A nanobody against proteasome assembly chaperone 3

The target was proteasome assembly chaperone 3 from stony corals (Scleractinia), or possibly one domain of it. The site was a set of strands bearing aromatic and aliphatic side chains, together with loops rich in charged residues. Every structure and binding effect described here was computed, and none was measured.

Target sequence: MAGQTVKTRQTAAIIEGTHTEVFCSAYQDRIFLIVSQFEKIGTLVSVNRMSPTESSSKREAQTFNTRILMGSDKEIWHVYAKQIGALINKHASKPVLLGIALKKHSPQILQQILKLLETNRVW

Starting nanobody: QVQLQESGGGSVQAGGSLRLSCVASGSTSSLFLMDWYRQAPGKQRELVAGILNVGIAMYGDFVKGRFTISRDNAKNTVYLQMDSLKPEDTAVYYCAALSLSPRLLKSNYWGHGTQVTVSS

A model of the two together, with the target as the first chain:
Amino acid sequence: MAGQTVKTRQTAAIIEGTHTEVFCSAYQDRIFLIVSQFEKIGTLVSVNRMSPTESSSKREAQTFNTRILMGSDKEIWHVYAKQIGALINKHASKPVLLGIALKKHSPQILQQILKLLETNRVW
Amino acid sequence: QVQLQESGGGSVQAGGSLRLSCVASGSTSSLFLMDWYRQAPGKQRELVAGILNVGIAMYGDFVKGRFTISRDNAKNTVYLQMDSLKPEDTAVYYCAALSLSPRLLKSNYWGHGTQVTVSS
Repeated sequence: MAGQTVKTRQTAAIIEGTHTEVFCSAYQDRIFLIVSQFEKIGTLVSVNRMSPTESSSKREAQTFNTRILMGSDKEIWHVYAKQIGALINKHASKPVLLGIALKKHSPQILQQILKLLETNRVW
Repeated sequence: QVQLQESGGGSVQAGGSLRLSCVASGSTSSLFLMDWYRQAPGKQRELVAGILNVGIAMYGDFVKGRFTISRDNAKNTVYLQMDSLKPEDTAVYYCAALSLSPRLLKSNYWGHGTQVTVSS
């Protein structure tokens, strides 16, 4: 919304039997996002869109550079972060700072997370 | 439970500076994010800035490099340095905190607010 201040939103859902909290906050310089099924913050991931001139993809969709800033460096968190980055960048064209803490992960869980984020977007 | 107390507000002429403080007390170990918000009369609450416990700072649209958020983890305190103040910065400034503990995930903690008044 033009001229509107940054909004935050917090919501929850049960995803495959597990309580999942989502917190979204849109700052000028990035979208801060938490997706958590734990008591504590899990892995903090920085997500940035790759420059077209630096991308290994010539004609493919936008790709993202992901970096673990805190927590376990597992490939699955990069996968989640890139998909979430793609979702957000459909509308916002901003870097993403993602906190992610999941008890389990699967393509089905990711899809439900993406749907929950889309329904509750602040971007 | 977490309690937040703001201080440092007051009156200043345009172009001046103020430094706000927010001291957190209680069960602070689960706090992850601390934000400053502001609300002017008749307007919606606006996010000013936020800072993670690891020191990463994030800023709202209207600050345009005039405000700086910082934290001192040893004192459980977050600061908002406000420079080049304008009359449109006049508002009540609130400190807010987010905990991600399951017992506390549904609780955003809020301070009482501190008034900032900028005269032309």

Each trial mutated the best binder so far, called the parent, and was compared with it.

Trial 1 made P102L in CDR3, where the proline lay against target F38 and E39. For predicted binding, the mutation was inconsequential, and it was not kept. Leucine retained only the E39 contact, so its extra bulk apparently found no use.

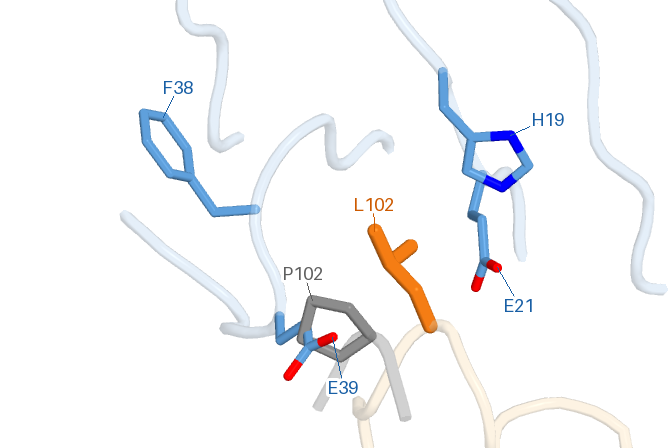
P102L with target H19, E21, F38 and E39, the old side chain in gray, the new one in orange and target residues in blue. In every panel, a dashed line is a polar contact in that particular model; the text goes by what most predictions agree on, which may be fewer bonds.

Trial 2 combined L52R and A57Q in CDR2 with L100H in CDR3. L52 had rested on target F32 and L44, A57 had grazed target D29 and R30, and L100 had covered target I34 and I41. The variant was dropped, as it was predicted to bind far worse. No reliable bound arrangement emerged. Placing a charged arginine on a hydrophobic patch was a plausible cause, though the mutations were not separated.

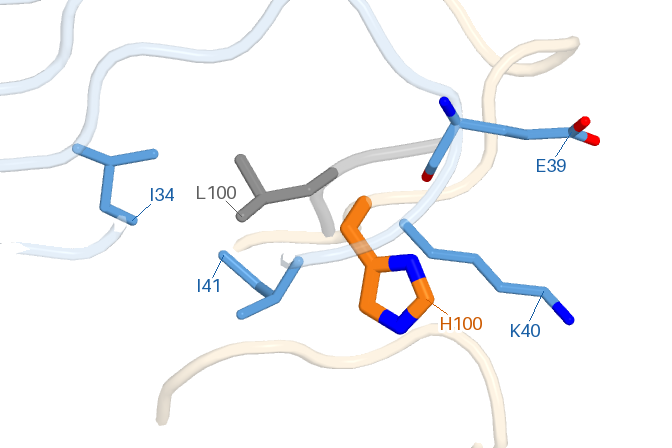
L100H, overlaid on the parent's pose, with target I34, E39, K40 and I41.

Trial 3 made L100G, removing the side chain that met target I34 and I41. In the model, the variant associated about as readily as the parent, which was retained. Glycine only brushed target E39 and K40, but binder L104 reached target E21 and binder N108 hydrogen-bonded to target Q10, perhaps compensating.

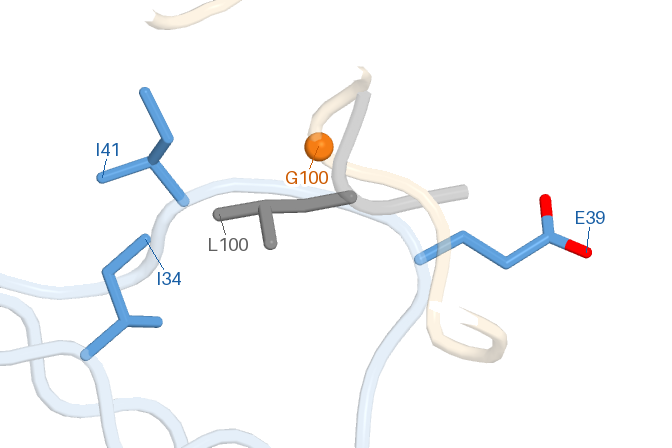
L100G with target I34, E39 and I41.

Trial 4 combined Y59E in CDR2 with L100F and K106F in CDR3. Y59 had shared a backbone hydrogen bond with target Q28, L100 had touched target I34 and I41, and K106 had hardly reached target Q10. Through these mutations predicted affinity rose, and the variant became the parent. E59 kept its bond and added a backbone hydrogen bond to target D29. F100 spanned target I34, E39, K40 and I41, while F106 lay across target Q10, E21, V22 and F23, with a backbone hydrogen bond to Q10. Binder F32 lost contact with target F32. Broader coverage by the new rings may have helped, but no single mutation could be credited.

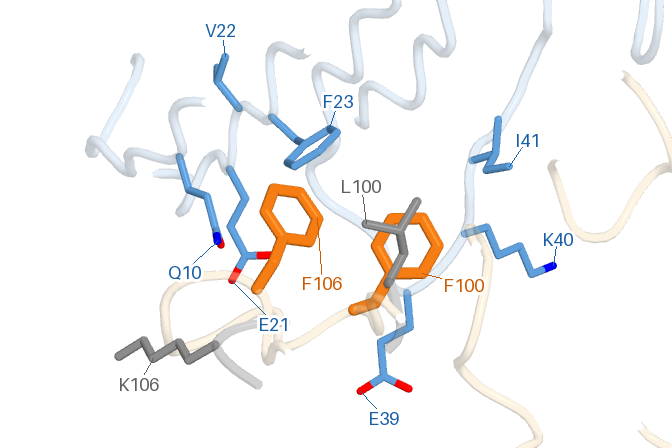
L100F and K106F with target Q10, E21, V22, F23, E39, K40 and I41.

Trial 5 made P102V, at a proline that now only skimmed target E39. The computed binding call was unchanged, and the parent stayed. Valine touched E39 just as lightly, suggesting a peripheral position, and binder F100 slipped off target I34.

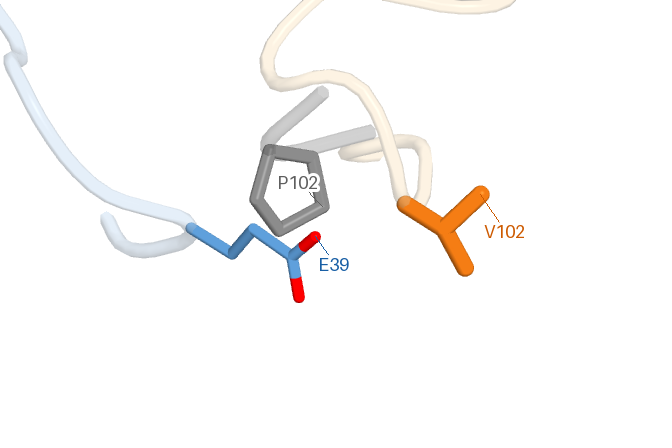
P102V with target E39, the parent overlaid on the variant's pose.

Trial 6 made L33F in CDR1, where leucine sat against target F23 and F32. With L33F introduced, predicted affinity fell, and leucine was retained. The ring reached target Y27 as well, but binder D35 lost its hydrogen bond to that tyrosine. CDR3 gained contacts at target H19 and E21 while losing others at I34 and V22. The larger side chain probably crowded a spot that leucine already filled.

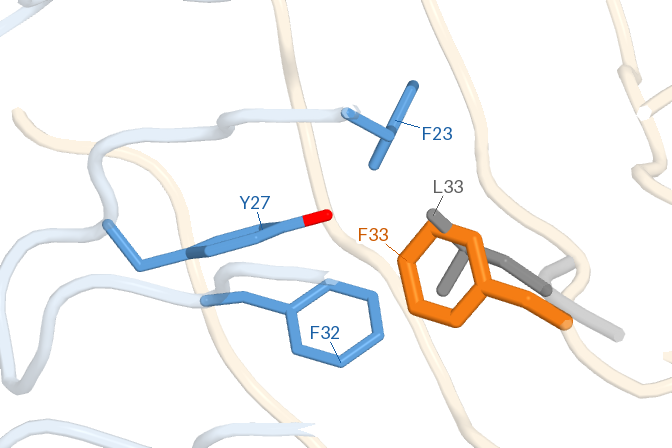
L33F with target F23, Y27 and F32.

Trial 7 made D35N in CDR1, at the aspartate hydrogen-bonded to target Y27. For modelled binding, the mutation made little difference and was not adopted. Asparagine preserved the bond, which suggested that a polar partner sufficed without the charge.

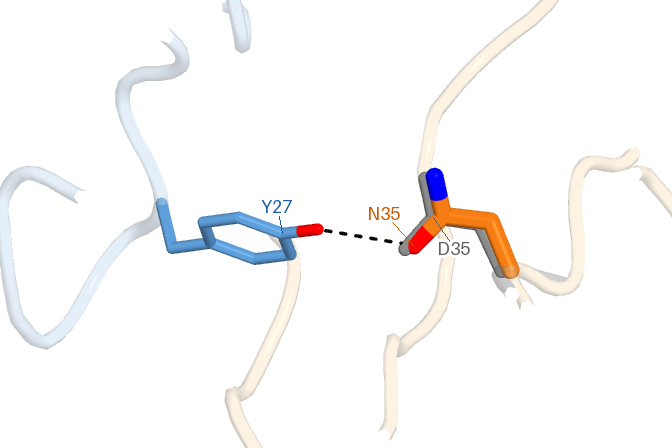
D35N with target Y27.

Trial 8 made L31I, at a CDR1 residue with no lasting target contact. The variant brought no predicted gain or loss, so the parent stood. Isoleucine also stayed clear of the target, the likely reason. Elsewhere, binder F106 traded target V22 for I34, which binder F100 released.

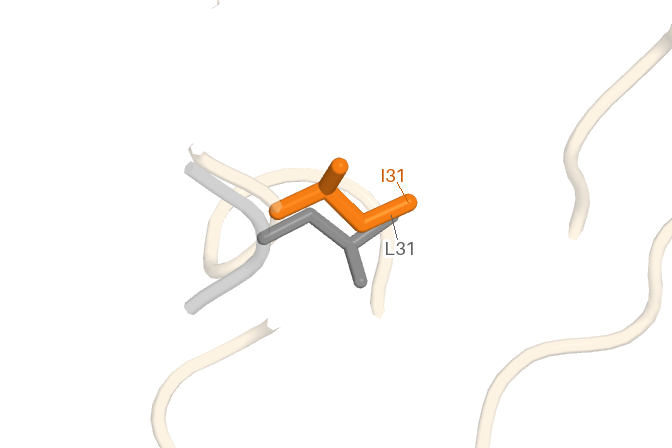
L31I, with no target residue near enough to draw.

Trial 9 combined L33I, L104P and F106Y. L33 had contacted target F23 and F32, L104 had grazed target H19 and E21, and F106 had covered target Q10, E21, V22 and F23. These changes lowered the computed affinity and were discarded. I33 kept the leucine's partners, and P104 had no stable contact. Y106 held target Q10 but exchanged E21, V22 and F23 for I34. The added hydroxyl may have displaced the ring, although the other mutations could also have contributed.

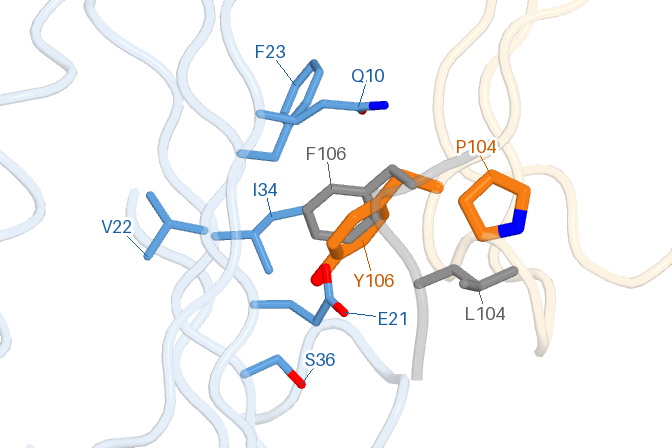
F106Y and L104P with target Q10, E21, V22, F23, I34 and S36.

Trial 10 made P102Y, again replacing the proline in light contact with target E39. Predicted binding was unchanged relative to the parent, which was kept. Even tyrosine merely brushed E39, consistent with a position at the rim, while binder F106 picked up target I34.

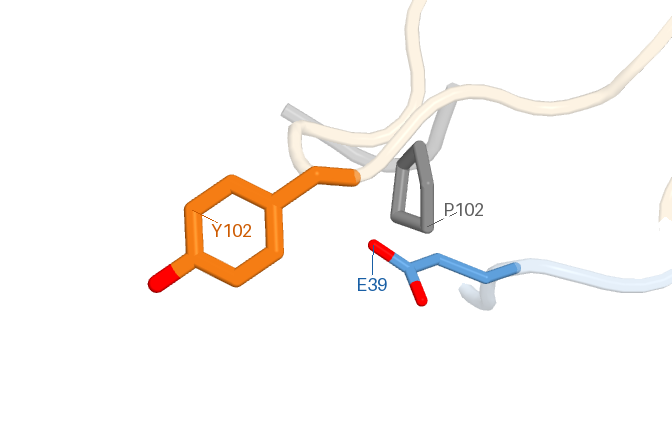
P102Y with target E39, the parent overlaid on the variant's pose.

Trial 11 made G50Q in CDR2, where glycine scarcely met target Y27. With glutamine introduced, modelled affinity fell, and the mutation was set aside. Q50 hydrogen-bonded to target S25 and Y27, and binder K64 formed a salt bridge with target D29. However, binder D35 lost its bond to target Y27, binder L47 moved from that tyrosine to target V6, and binder E59 lost its backbone pairing with target Q28. Making room for glutamine apparently cost more than the new bonds returned.

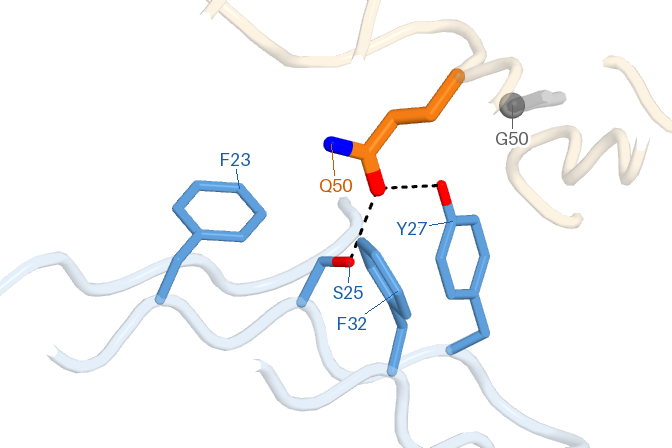
G50Q with target F23, S25, Y27 and F32.

Trial 12 made L98Y in CDR3, where leucine leaned on target F23. For predicted binding, the mutation was beneficial, and it was carried forward. Tyrosine kept F23 and extended to target T8. Binder F32 also gained target F23, and binder Y37 hydrogen-bonded to target T8. The longer aromatic side chain probably bridged strand surface that leucine could not span.

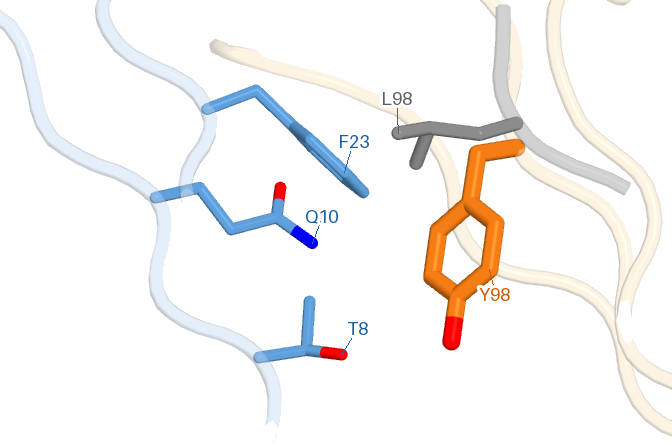
L98Y with target T8, Q10 and F23.

Trial 13 made M58E in CDR2, where methionine nestled among target Y27, R30 and F32. The variant was predicted to bind far worse and was dropped. It could not be placed on the target with confidence. Despite the nearby arginine, this spot likely needed a flexible nonpolar chain, since burying a carboxylate between aromatic rings is costly.

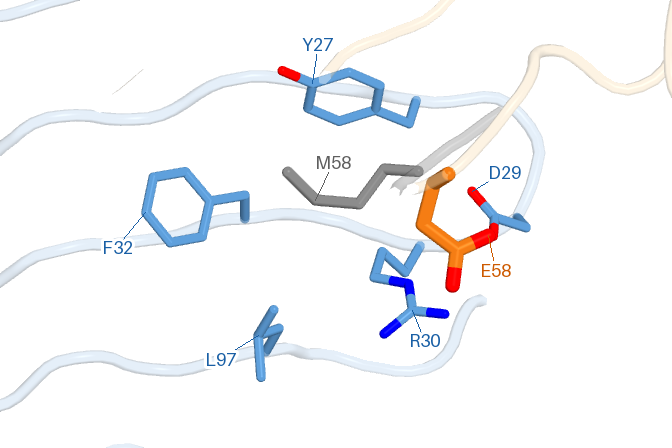
M58E, overlaid on the parent's pose, with target Y27, D29, R30, F32 and L97.

Trial 14 combined G50S, L52F and F106W. G50 had skimmed target Y27, L52 had touched target F32, and F106 had covered target Q10, E21, V22 and F23. The variant was predicted to associate far less readily than the parent and was rejected. Its bound geometry was uncertain. Every mutation added bulk, so crowding was plausible but could not be traced to one position.

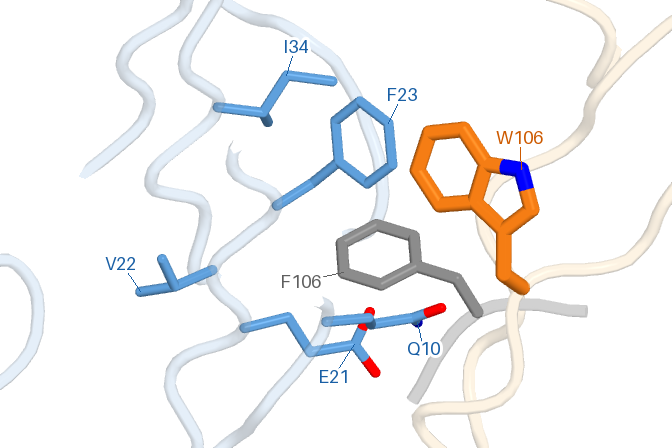
F106W with target Q10, E21, V22, F23 and I34.

Trial 15 combined M58Q, L104N and F106H. M58 had contacted target Y27, R30 and F32, L104 had grazed target E21, and F106 had rested on target Q10, E21, V22 and F23. Through these mutations computed affinity fell sharply, and the parent remained. No dependable complex was obtained. Making the side chains at 58 and 106 more polar probably weakened hydrophobic packing, in line with M58E, though neither change was isolated.

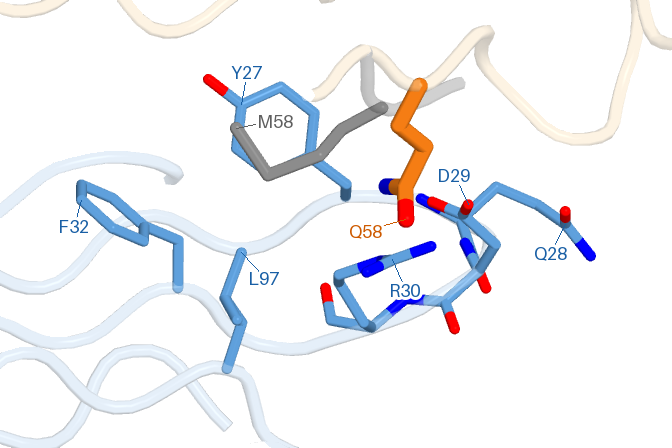
M58Q, overlaid on the parent's pose, with target Y27, Q28, D29, R30, F32 and L97.

Trial 16 combined L52V, P102V, L104K and S107P. L52 had touched target F32, P102 and L104 had brushed target E39 and E21 respectively, and S107 had no persistent contact. The predicted binding call was improved, and the variant became the parent. V52 kept target F32, V102 settled against target E39, and neither K104 nor P107 held a contact. Binder L105 gained target Q10 and E21, while hydrogen bonds from binder Y37 to target T8 and binder N108 to target Q10 disappeared. CDR3 may have adopted a better-fitting shape. P102V alone had been neutral in an earlier parent, and the gain could be assigned only to the set.

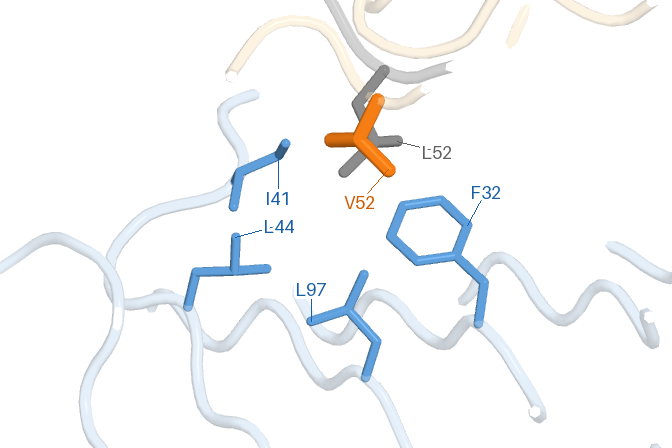
L52V with target F32, I41, L44 and L97.

Trial 17 made S101E in CDR3, where serine lightly touched target E21 and E39. With S101E introduced, predicted affinity fell steeply, and serine was retained. Glutamate found no stable partner. Binder V102 lost target E39, binder L105 lost target T11, and the salt bridge from binder D61 to target K7 broke. Repulsion from the two target glutamates was the likely cause.

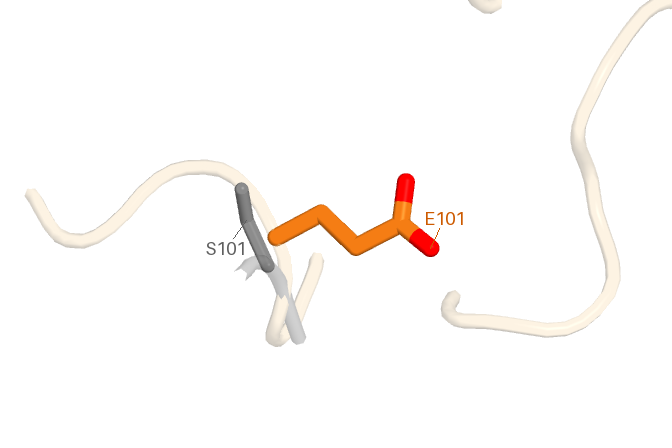
S101E, with no target residue near enough to draw.

Trial 18 combined L33F, D35H, I56G and F100Y. L33 had touched target F23 and F32, D35 had bonded to target Y27, I56 had rested on target L97, and F100 had spanned target I34, E39, K40 and I41. For predicted binding, the set was very harmful and was discarded. No trustworthy pose was available to explain why. L33F had already been unfavorable alone, and altering the partner of target Y27 or removing the I56 side chain may have compounded it.

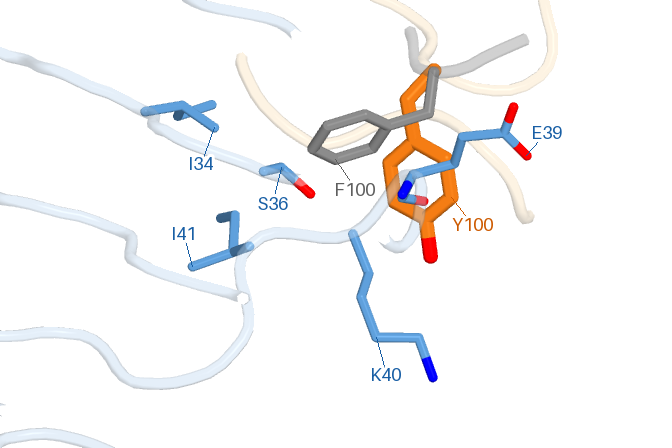
F100Y, overlaid on the parent's pose, with target I34, S36, E39, K40 and I41.

The best design came from trial 16 and carried L52V, Y59E, L98Y, L100F, P102V, L104K, K106F and S107P. It was predicted to bind far better than the starting nanobody, with a confidently modelled interface.

Final sequence: QVQLQESGGGSVQAGGSLRLSCVASGSTSSLFLMDWYRQAPGKQRELVAGIVNVGIAMEGDFVKGRFTISRDNAKNTVYLQMDSLKPEDTAVYYCAAYSFSVRKLFPNYWGHGTQVTVSS

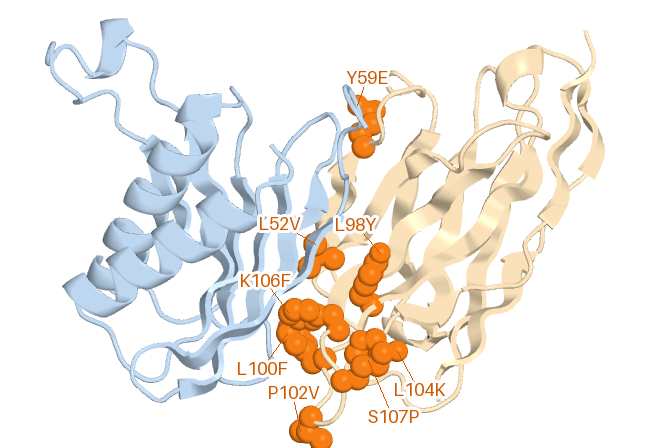
The final complex, with the target in pale blue, the binder in pale orange and side chains that differ from the start as orange spheres.

Overall, the predictions favored a closely fitted hydrophobic center over target F23, Y27 and F32. The binder supplied it with F32, leucine at 33, an aliphatic residue at 52 and methionine at 58, with glycine leaving room at 50 and aspartate or asparagine at 35 bonding to target Y27. Around it, binder V54 and I56 covered target M70 and L97, the backbone at 59 paired with target Q28, and binder D61 met target K7. In CDR3, tyrosine at 98 was the one individually demonstrated predicted gain. Phenylalanines at 100 and 106 were favored as part of a group, and L105 added nonpolar coverage, whereas 31 and 102 tolerated the substitutions tried. The predictions argued against extra bulk at 33 or 50, against glutamate at 58 or at 101 beside target E21 and E39, and, less certainly, against replacing F106 with a larger or more polar ring.